# A helical minibinder against ribosomal protein uL5

The starting design is a 73-residue helical minibinder that lies across a β-sheet and the neighbouring loops of its target, large ribosomal subunit protein uL5 from Clostridium botulinum. All structures and binding changes described here are computational predictions, not experimental observations.

Target sequence: MMPRLQEKYEKEVVSALMDKFGYKNIMEVPKLEKIVINMGVGEAKENQKSLEAAVEDLAKITGQKPILTKAKKSVANFKIREDMPLGCKVTLRKQNMYEFADKLINVALPRVRDFSGVSSKSFDGRGNYAIGIKEQLIFPEIEFDKIDKIRGMDIIFVTTAKTDEEARELLRFLGMPFAR

Starting design: DPWEALRALSEEERREALRFFAELQAGMRLLAEKGSPEEFRRHFSAQLRFLEEGDARDFREGLEVVREFERRQ

This is the structural model for those sequences.
């Protein structure tokens, strides 16, 4: 069964983007490629327990098993050792990506205290967008009474757009609540 | 064994490494709010490359952007 937001992309958003930007080939139309989510544990005193808790939280939120964020190559004179776990991350694609985006936009973000929209400027110049979430408990899968600690996360939308302007419109048509 | 890498470090080394990563992560929001567009883009690109490829050079670059911004304040 197709996720609701994926259906919206295919039936409504593609056409809207073609009309706005004048694409001649459907393969030129920007789309979401993946969503990368990272949770760091910071100065957690019981590092293994904190990492395991973060992995559990992220798995509940996304429905996909996270991997540990770690450096695969060290650099001389820098304190990050090879293979040291620093946090956890997940990369969502296809149906899981659209399911998460829908939940973020329509369920989680409205639960943010004093929510007034997300930045319309947090793009990297290449059509990718980032949102910082301060508290994982905005997601309905997280029970306040059962978490060990409040954790933030970075949520990165990777798109096939060539410019930030195209990516912004892609996200806006998908329902991203940009601030005015 | 990812836990072996943690156990091999002193408490100070673990604390510093995790603090550096927390600083990198927090830098995204800091630079989005108070940095120049170029600083934000440089940091964001570096963080994304690190998350995808794991190269500590990208981690260091992202952290340097944050620290350069902080020294200017």
């Amino acid at each position: 069964m197709m996720p609701r937001l994926q259906e919206k992309y295919e039936k409504e958003v593609v056409s809207a983007l073609m009309d706005k930007f004048g694409y001649k080939n459907i393969m030129e139309v920007p789309k979401l490629e993946k969503i990368v989510i990272n949770m760091g544990v910071g100065e957690a005193k019981e590092n293994q327990k904190s990492l395991e808790a973060a992995v559990e939280d992220l798995a509940k939120i996304t429905g996909q098993k996270p991997i540990l964020t770690k450096a695969k190559k060290s650099v001389a004179n820098f304190k990050i050792r090879e293979d040291m776990p620093l946090g956890c991350k997940v990369t969502l694609r296809k149906q899981n990506m659209y399911e998460f985006a829908d939940k973020l936009i329509n369920v989680a973000l409205p639960r943010v205290r004093d929510f007034s929209g997300v930045s319309s400027k947090s793009f990297d110049g290449r059509g990718n967008y980032a949102i910082g979430i301060k508290e994982q408990l905005i997601f309905p899968e997280i029970e306040f009474d059962k978490i060990d600690k409040i954790r933030g996360m970075d949520i990165i939308f990777v798109t096939t757009a060539k410019t930030d302007e195209e990516a912004r419109e892609l996200l806006r048509f998908l329902g991203m609540p940009f601030a005015r | 064994d990812p836990w072996e890498a943690l156990r091999a470090l002193s408490e100070e080394e673990r604390r510093e490494a995790l603090r550096f990563f927390a600083e990198l992560q927090a830098g995204m929001r800091l630079l989005a709010e108070k940095g120049s567009p170029e600083e934000f883009r440089r940091h964001f690109s570096a963080q994304l490359r690190f998350l995808e490829e794991g190269d500590a050079r990208d981690f260091r670059e992202g952290l340097e952007v944050v620290r350069e911004f902080e020294r200017r304040q």

The binder's N-terminus and first helix sit between a target helix and the loop bearing target Met84 and Pro85. Its second and third helices cross the sheet, and its fourth lies along the target loop containing Val75 and Phe78. Each mutant is made from, and compared with, the best design so far, called the template.

## The N-terminal segment and the adjoining second helix

Changing glutamate 16 to arginine is predicted to leave binding about the same. The glutamate, on the second helix, forms a salt bridge with target Lys79, which arginine only grazes. The bridge seems to contribute little, and the starting design remains the template.

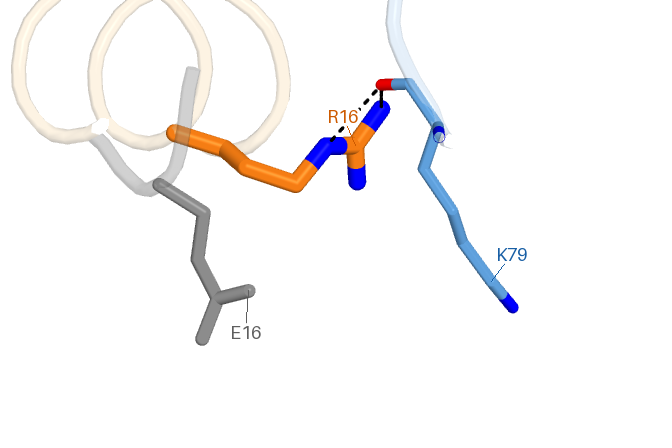
Glutamate 16 to arginine beside target Lys79, with the old side chain in gray, the new one in orange and the target in blue. The close-ups each come from a single predicted structure, whose polar contacts are dashed; only those that persist from model to model count as bonds in the text.

Mutating leucine 6 to phenylalanine is predicted to improve binding. This first-helix position keeps its contacts with target Asn47, Met84 and Pro85 and now reaches Gln48, while binder Trp3 gains contact with target Pro85. The broader ring probably fills the space between the target's helix and loop more fully. This mutant becomes the template.

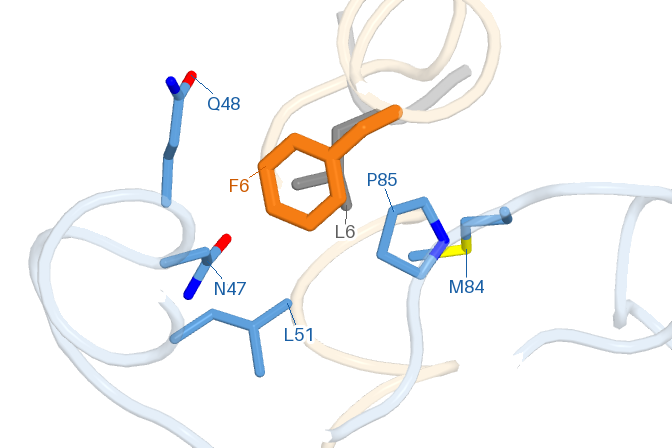
Leucine 6 to phenylalanine, with target Asn47, Gln48, Leu51, Met84 and Pro85.

The proline 2 to alanine mutant is expected to be a weaker binder. Proline only skims target Leu68, Lys70 and Pro85, whereas alanine rests against Leu68, but binder Trp3 and Phe6 lose some contact with the target's Met84–Pro85 loop. Proline's restricted backbone may help position these neighbours.

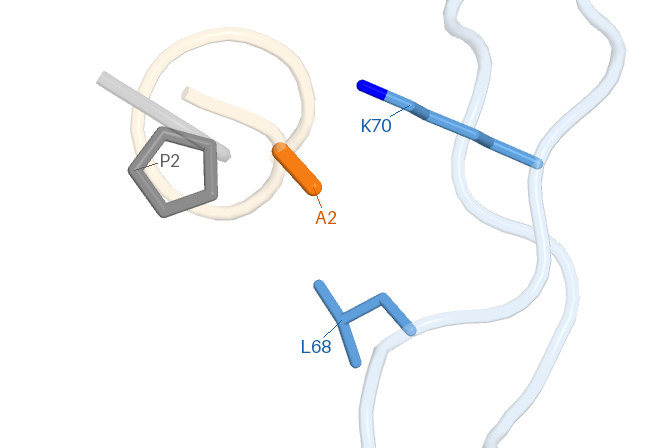
Proline 2 to alanine, near target Leu68 and Lys70.

Changing tryptophan 3 to glutamine is predicted to impair binding severely. The indole spreads over target Gln48, Leu51, Glu52, Leu68 and Pro85. Glutamine offers only a hydrogen bond to the Glu52 backbone, and the binder shifts its pose, with its Phe6 leaving target Asn47 and Met84. The large, mostly nonpolar ring appears to anchor this end of the interface.

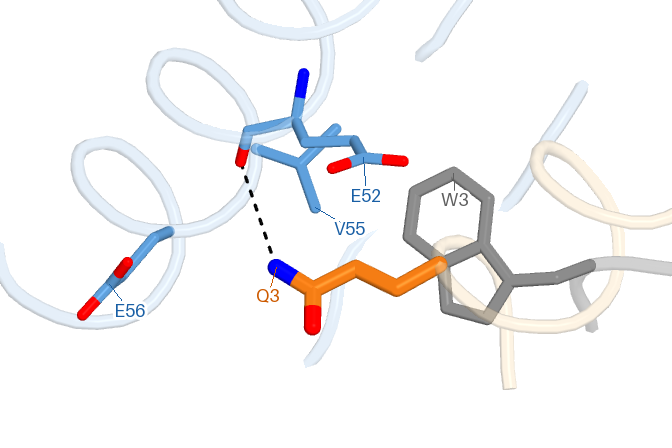
Tryptophan 3 to glutamine, with the old binder overlaid on the new pose near target Glu52, Val55 and Glu56.

Weaker binding is expected from alanine 5 to histidine. Both side chains touch target Asp83 from the first helix, so the ring finds no new partner, while binder Phe6 and Arg14 lose contact with target Met84. The added bulk may disturb nearby packing, though the contacts leave the cause uncertain.

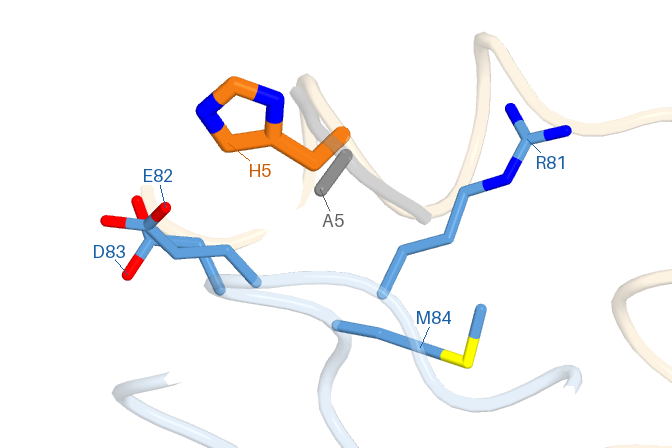
Alanine 5 to histidine, beside target Arg81, Glu82, Asp83 and Met84.

On the second helix, phenylalanine 21 to tyrosine makes little difference to predicted binding. Phenylalanine lies against target Asn38, Gly40, Thr69, Leu86 and Gly87, of which tyrosine retains Gly40 and Leu86. New hydrogen bonds from binder Arg7 and Arg14 to target Gln48 and Asn47, respectively, may compensate. The template keeps phenylalanine.

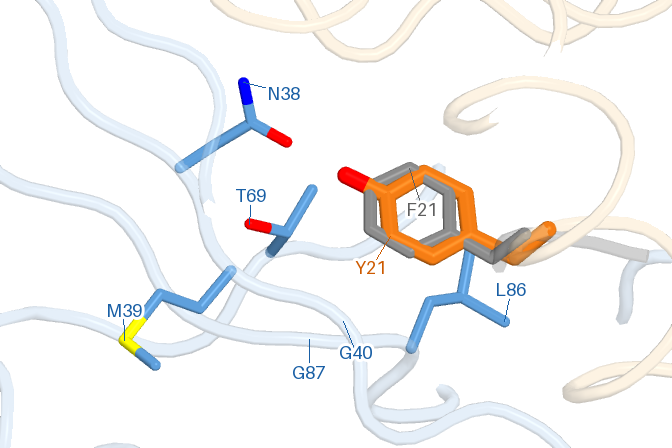
Phenylalanine 21 to tyrosine, among target Asn38, Gly40, Thr69, Leu86 and Gly87.

Back at the N-terminus, proline 2 to tyrosine is predicted to impair binding. Tyrosine settles against target Leu68, which proline hardly reaches, but binder Trp3 gives up target Leu68 and Pro85 while gaining Val55. Since small and large replacements both fare worse, proline's shaping of the backbone plausibly matters more than direct contact here.

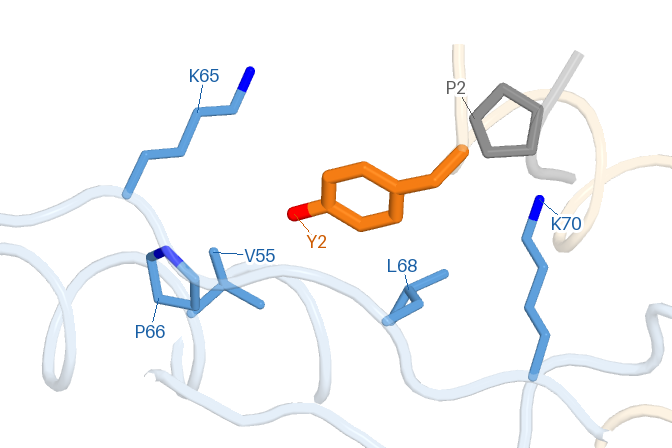
Proline 2 to tyrosine, with target Val55, Lys65, Pro66, Leu68 and Lys70.

## The Val75 loop and the edge of the sheet

Mutation of alanine 56 to lysine is expected to give a much weaker binder. At the start of the fourth helix, alanine nestles against target Ser74 and Val75 and makes a main-chain hydrogen bond with Lys73. Lysine loses that bond, although it extends to target Ala71, Phe78 and Ile80 and hydrogen-bonds to the Ile80 backbone. Fitting a long, charged chain among these nonpolar groups probably costs more than the added contacts return.

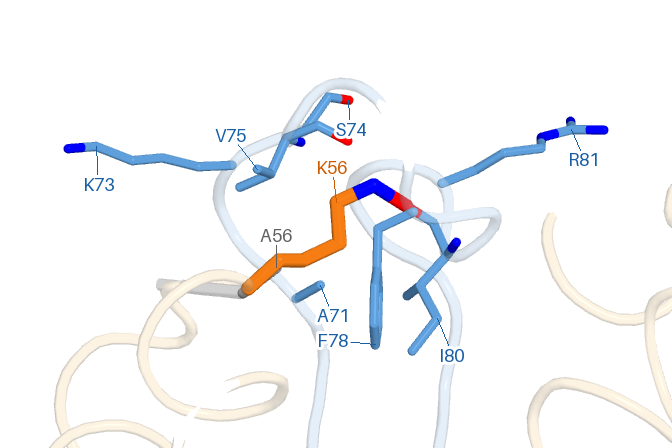
Alanine 56 to lysine, among target Ala71, Lys73, Ser74, Val75, Phe78 and Ile80.

Changing glutamine 25 to histidine is predicted to impair binding. From the second helix, glutamine touches target Met39 and hydrogen-bonds to the backbone of Gly40. Histidine bonds to target Asp154 instead and lies against Gly40, Gly152 and Met153. A rigid ring may suit this polar site less well than a flexible amide.

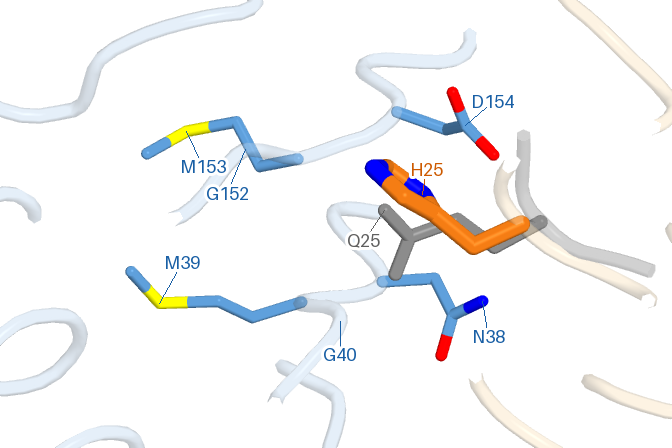
Glutamine 25 to histidine, with target Met39, Gly40, Gly152, Met153 and Asp154.

The arginine 60 to tryptophan mutant is expected to bind about as well as the template. Arginine, on the fourth helix, lies along target Val75 and Phe78. Tryptophan trades Val75 for Ile80 and adds a hydrogen bond to the Phe78 backbone. The exchange seems roughly even and is not carried forward.

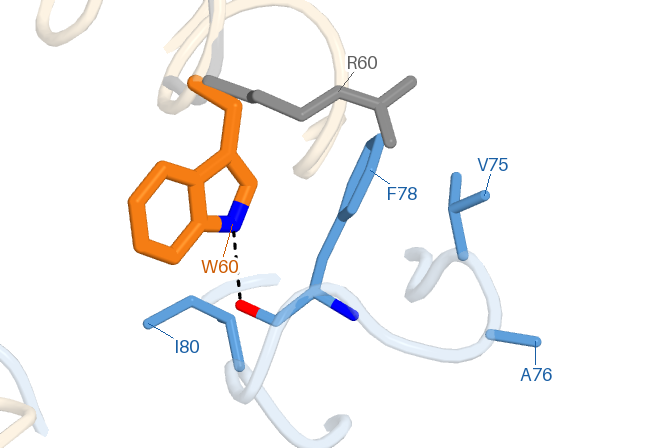
Arginine 60 to tryptophan, beside target Val75, Ala76, Phe78 and Ile80.

## Along the second helix

Mutating glutamate 11 to tryptophan is predicted to improve binding slightly. Glutamate just brushes target Lys45, and tryptophan makes only glancing contact with Ala44, Lys45 and Asn47, which hardly explains the gain. The effect may be indirect: binder Leu18 now reaches target Leu51, and binder Gln25 meets target Met153 and hydrogen-bonds to Asp154. Trp11 joins Phe6 in the template.

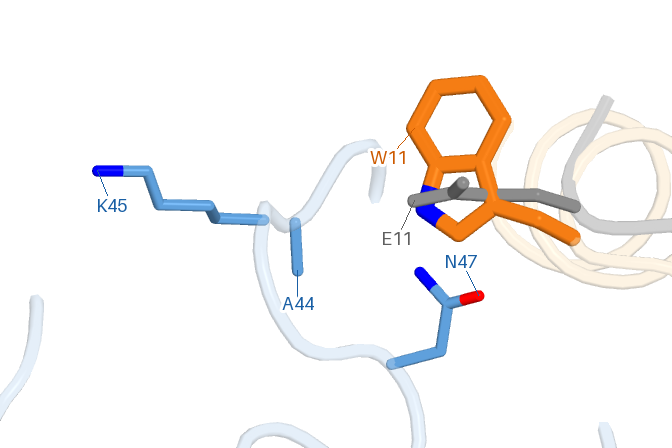
Glutamate 11 to tryptophan, near target Ala44, Lys45 and Asn47.

A far weaker binder is expected from leucine 18 to lysine. Leucine occupies a largely hydrophobic patch formed by target Val41, Leu51 and Leu86, alongside Asn47. Lysine keeps Asn47 but leaves the nonpolar residues and hydrogen-bonds to the backbone of target Glu46. Burying a charge is costly, which probably explains why lysine cannot replace the lost packing.

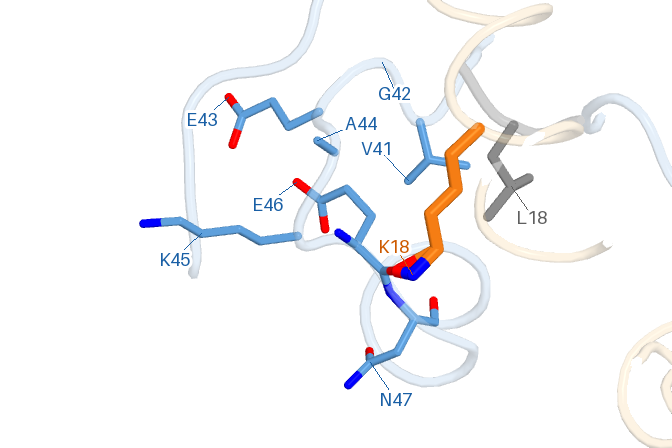
Leucine 18 to lysine, beside the target stretch from Val41 to Asn47.

The methionine 28 to isoleucine mutant is expected to be a slightly stronger binder. Both residues contact Ala130 and Asp154 on the target's sheet, but isoleucine exchanges target Ile156 for Ile131. Its branched, less flexible side chain may settle on the sheet at a lower entropic cost. The mutation is added to the template.

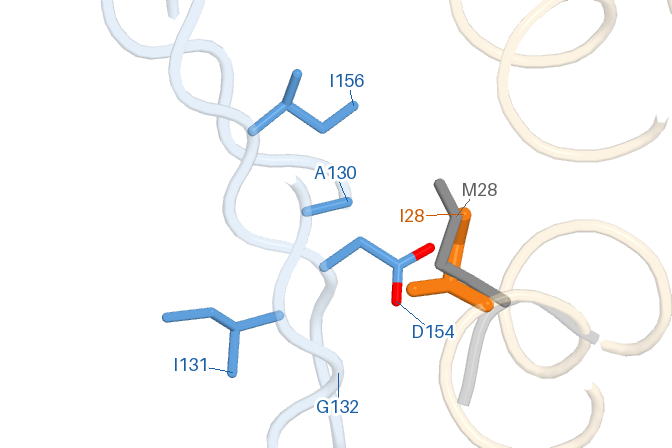
Methionine 28 to isoleucine, with target Ala130, Ile131, Gly132, Asp154 and Ile156.

Changing glutamine 25 to tyrosine is predicted to impair binding. In the current template, glutamine hydrogen-bonds to both the target's Gly40 backbone and its Asp154. Tyrosine keeps the Gly40 bond and touches Gly152, but loses the Asp154 bond and contact with target Asn38 and Met153. Like histidine, it fails to bridge both partners, suggesting that the slender amide fits better than a ring.

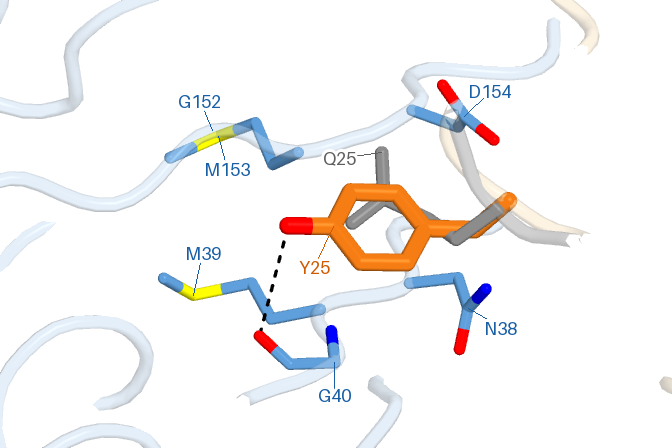
Glutamine 25 to tyrosine, with target Asn38, Gly40, Gly152, Met153 and Asp154.

## The faces of the fourth and third helices

Predicted binding is essentially unchanged by alanine 56 to proline. Proline stays against target Lys73 and Val75 but, having no amide hydrogen, cannot donate a main-chain hydrogen bond, and the bond to Lys73 disappears. A new salt bridge from binder Asp55 to that lysine may compensate. The large penalty for lysine at position 56 therefore more likely reflects size or charge than the lost bond alone. Alanine is retained.

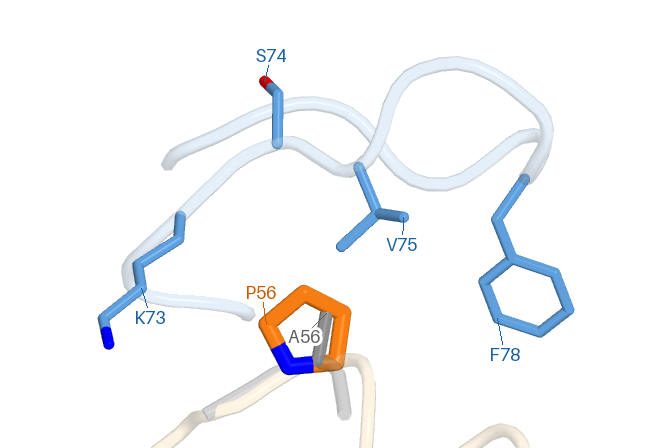
Alanine 56 to proline, beside target Lys73, Ser74, Val75 and Phe78.

Mutating phenylalanine 59 to leucine is predicted neither to improve nor to impair binding appreciably. Leucine still meets target Phe78 and Ile80 but falls short of Leu86. A smaller hydrophobic group apparently suffices on this face of the fourth helix, and the template stays as it is.

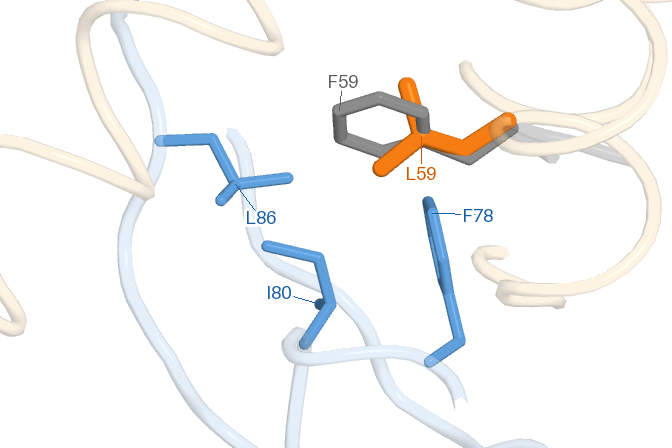
Phenylalanine 59 to leucine, with target Phe78, Ile80 and Leu86.

The phenylalanine 44 to leucine mutant is expected to bind much as the template does. From the third helix, leucine preserves contact with target Asp124, Tyr129, Ala130 and Ile156 while losing Phe123 and Asn128. Nonpolar packing seems to matter more here than aromaticity. The mutation is not adopted.

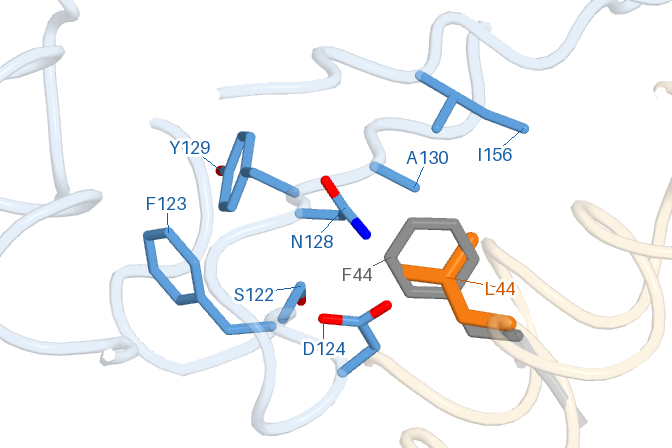
Phenylalanine 44 to leucine, among target Phe123, Asp124, Asn128, Tyr129, Ala130 and Ile156.

## The interface as a whole

The best design combines leucine 6 to phenylalanine, glutamate 11 to tryptophan and methionine 28 to isoleucine. It is expected to be a much stronger binder than the starting design, and its interface is modelled with confidence.

Final design: DPWEAFRALSWEERREALRFFAELQAGIRLLAEKGSPEEFRRHFSAQLRFLEEGDARDFREGLEVVREFERRQ

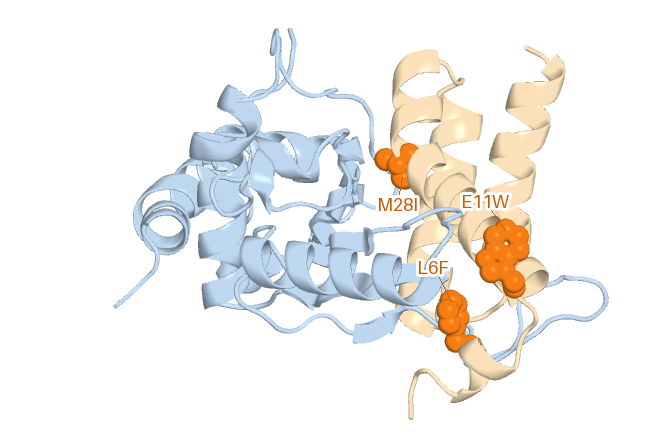
The final complex, with the target in pale blue, the binder in pale orange and the side chains that differ from the start as orange spheres.

The predictions favor firm hydrophobic coverage of the region around target Leu51 and Met84 to Leu86, supplied by binder Trp3, Phe6 and Leu18 and supported by proline at position 2 and a small residue at 5. Over the sheet, they favor a flexible amide at binder position 25, able to bridge target Gly40 and Asp154. Isoleucine at 28 and a peripheral tryptophan at 11 each bring a slight predicted gain.

Binder positions 21, 44 and 59 provide further packing with some latitude, accepting tyrosine at 21 and leucine at 44 or 59. The charges at 16 and 60 each appear dispensable, while position 56 is best kept compact and uncharged. The predictions argue against rings at 25 and, most strongly, against glutamine at 3 or lysine at 18 or 56, even though each of those substitutions makes a new hydrogen bond.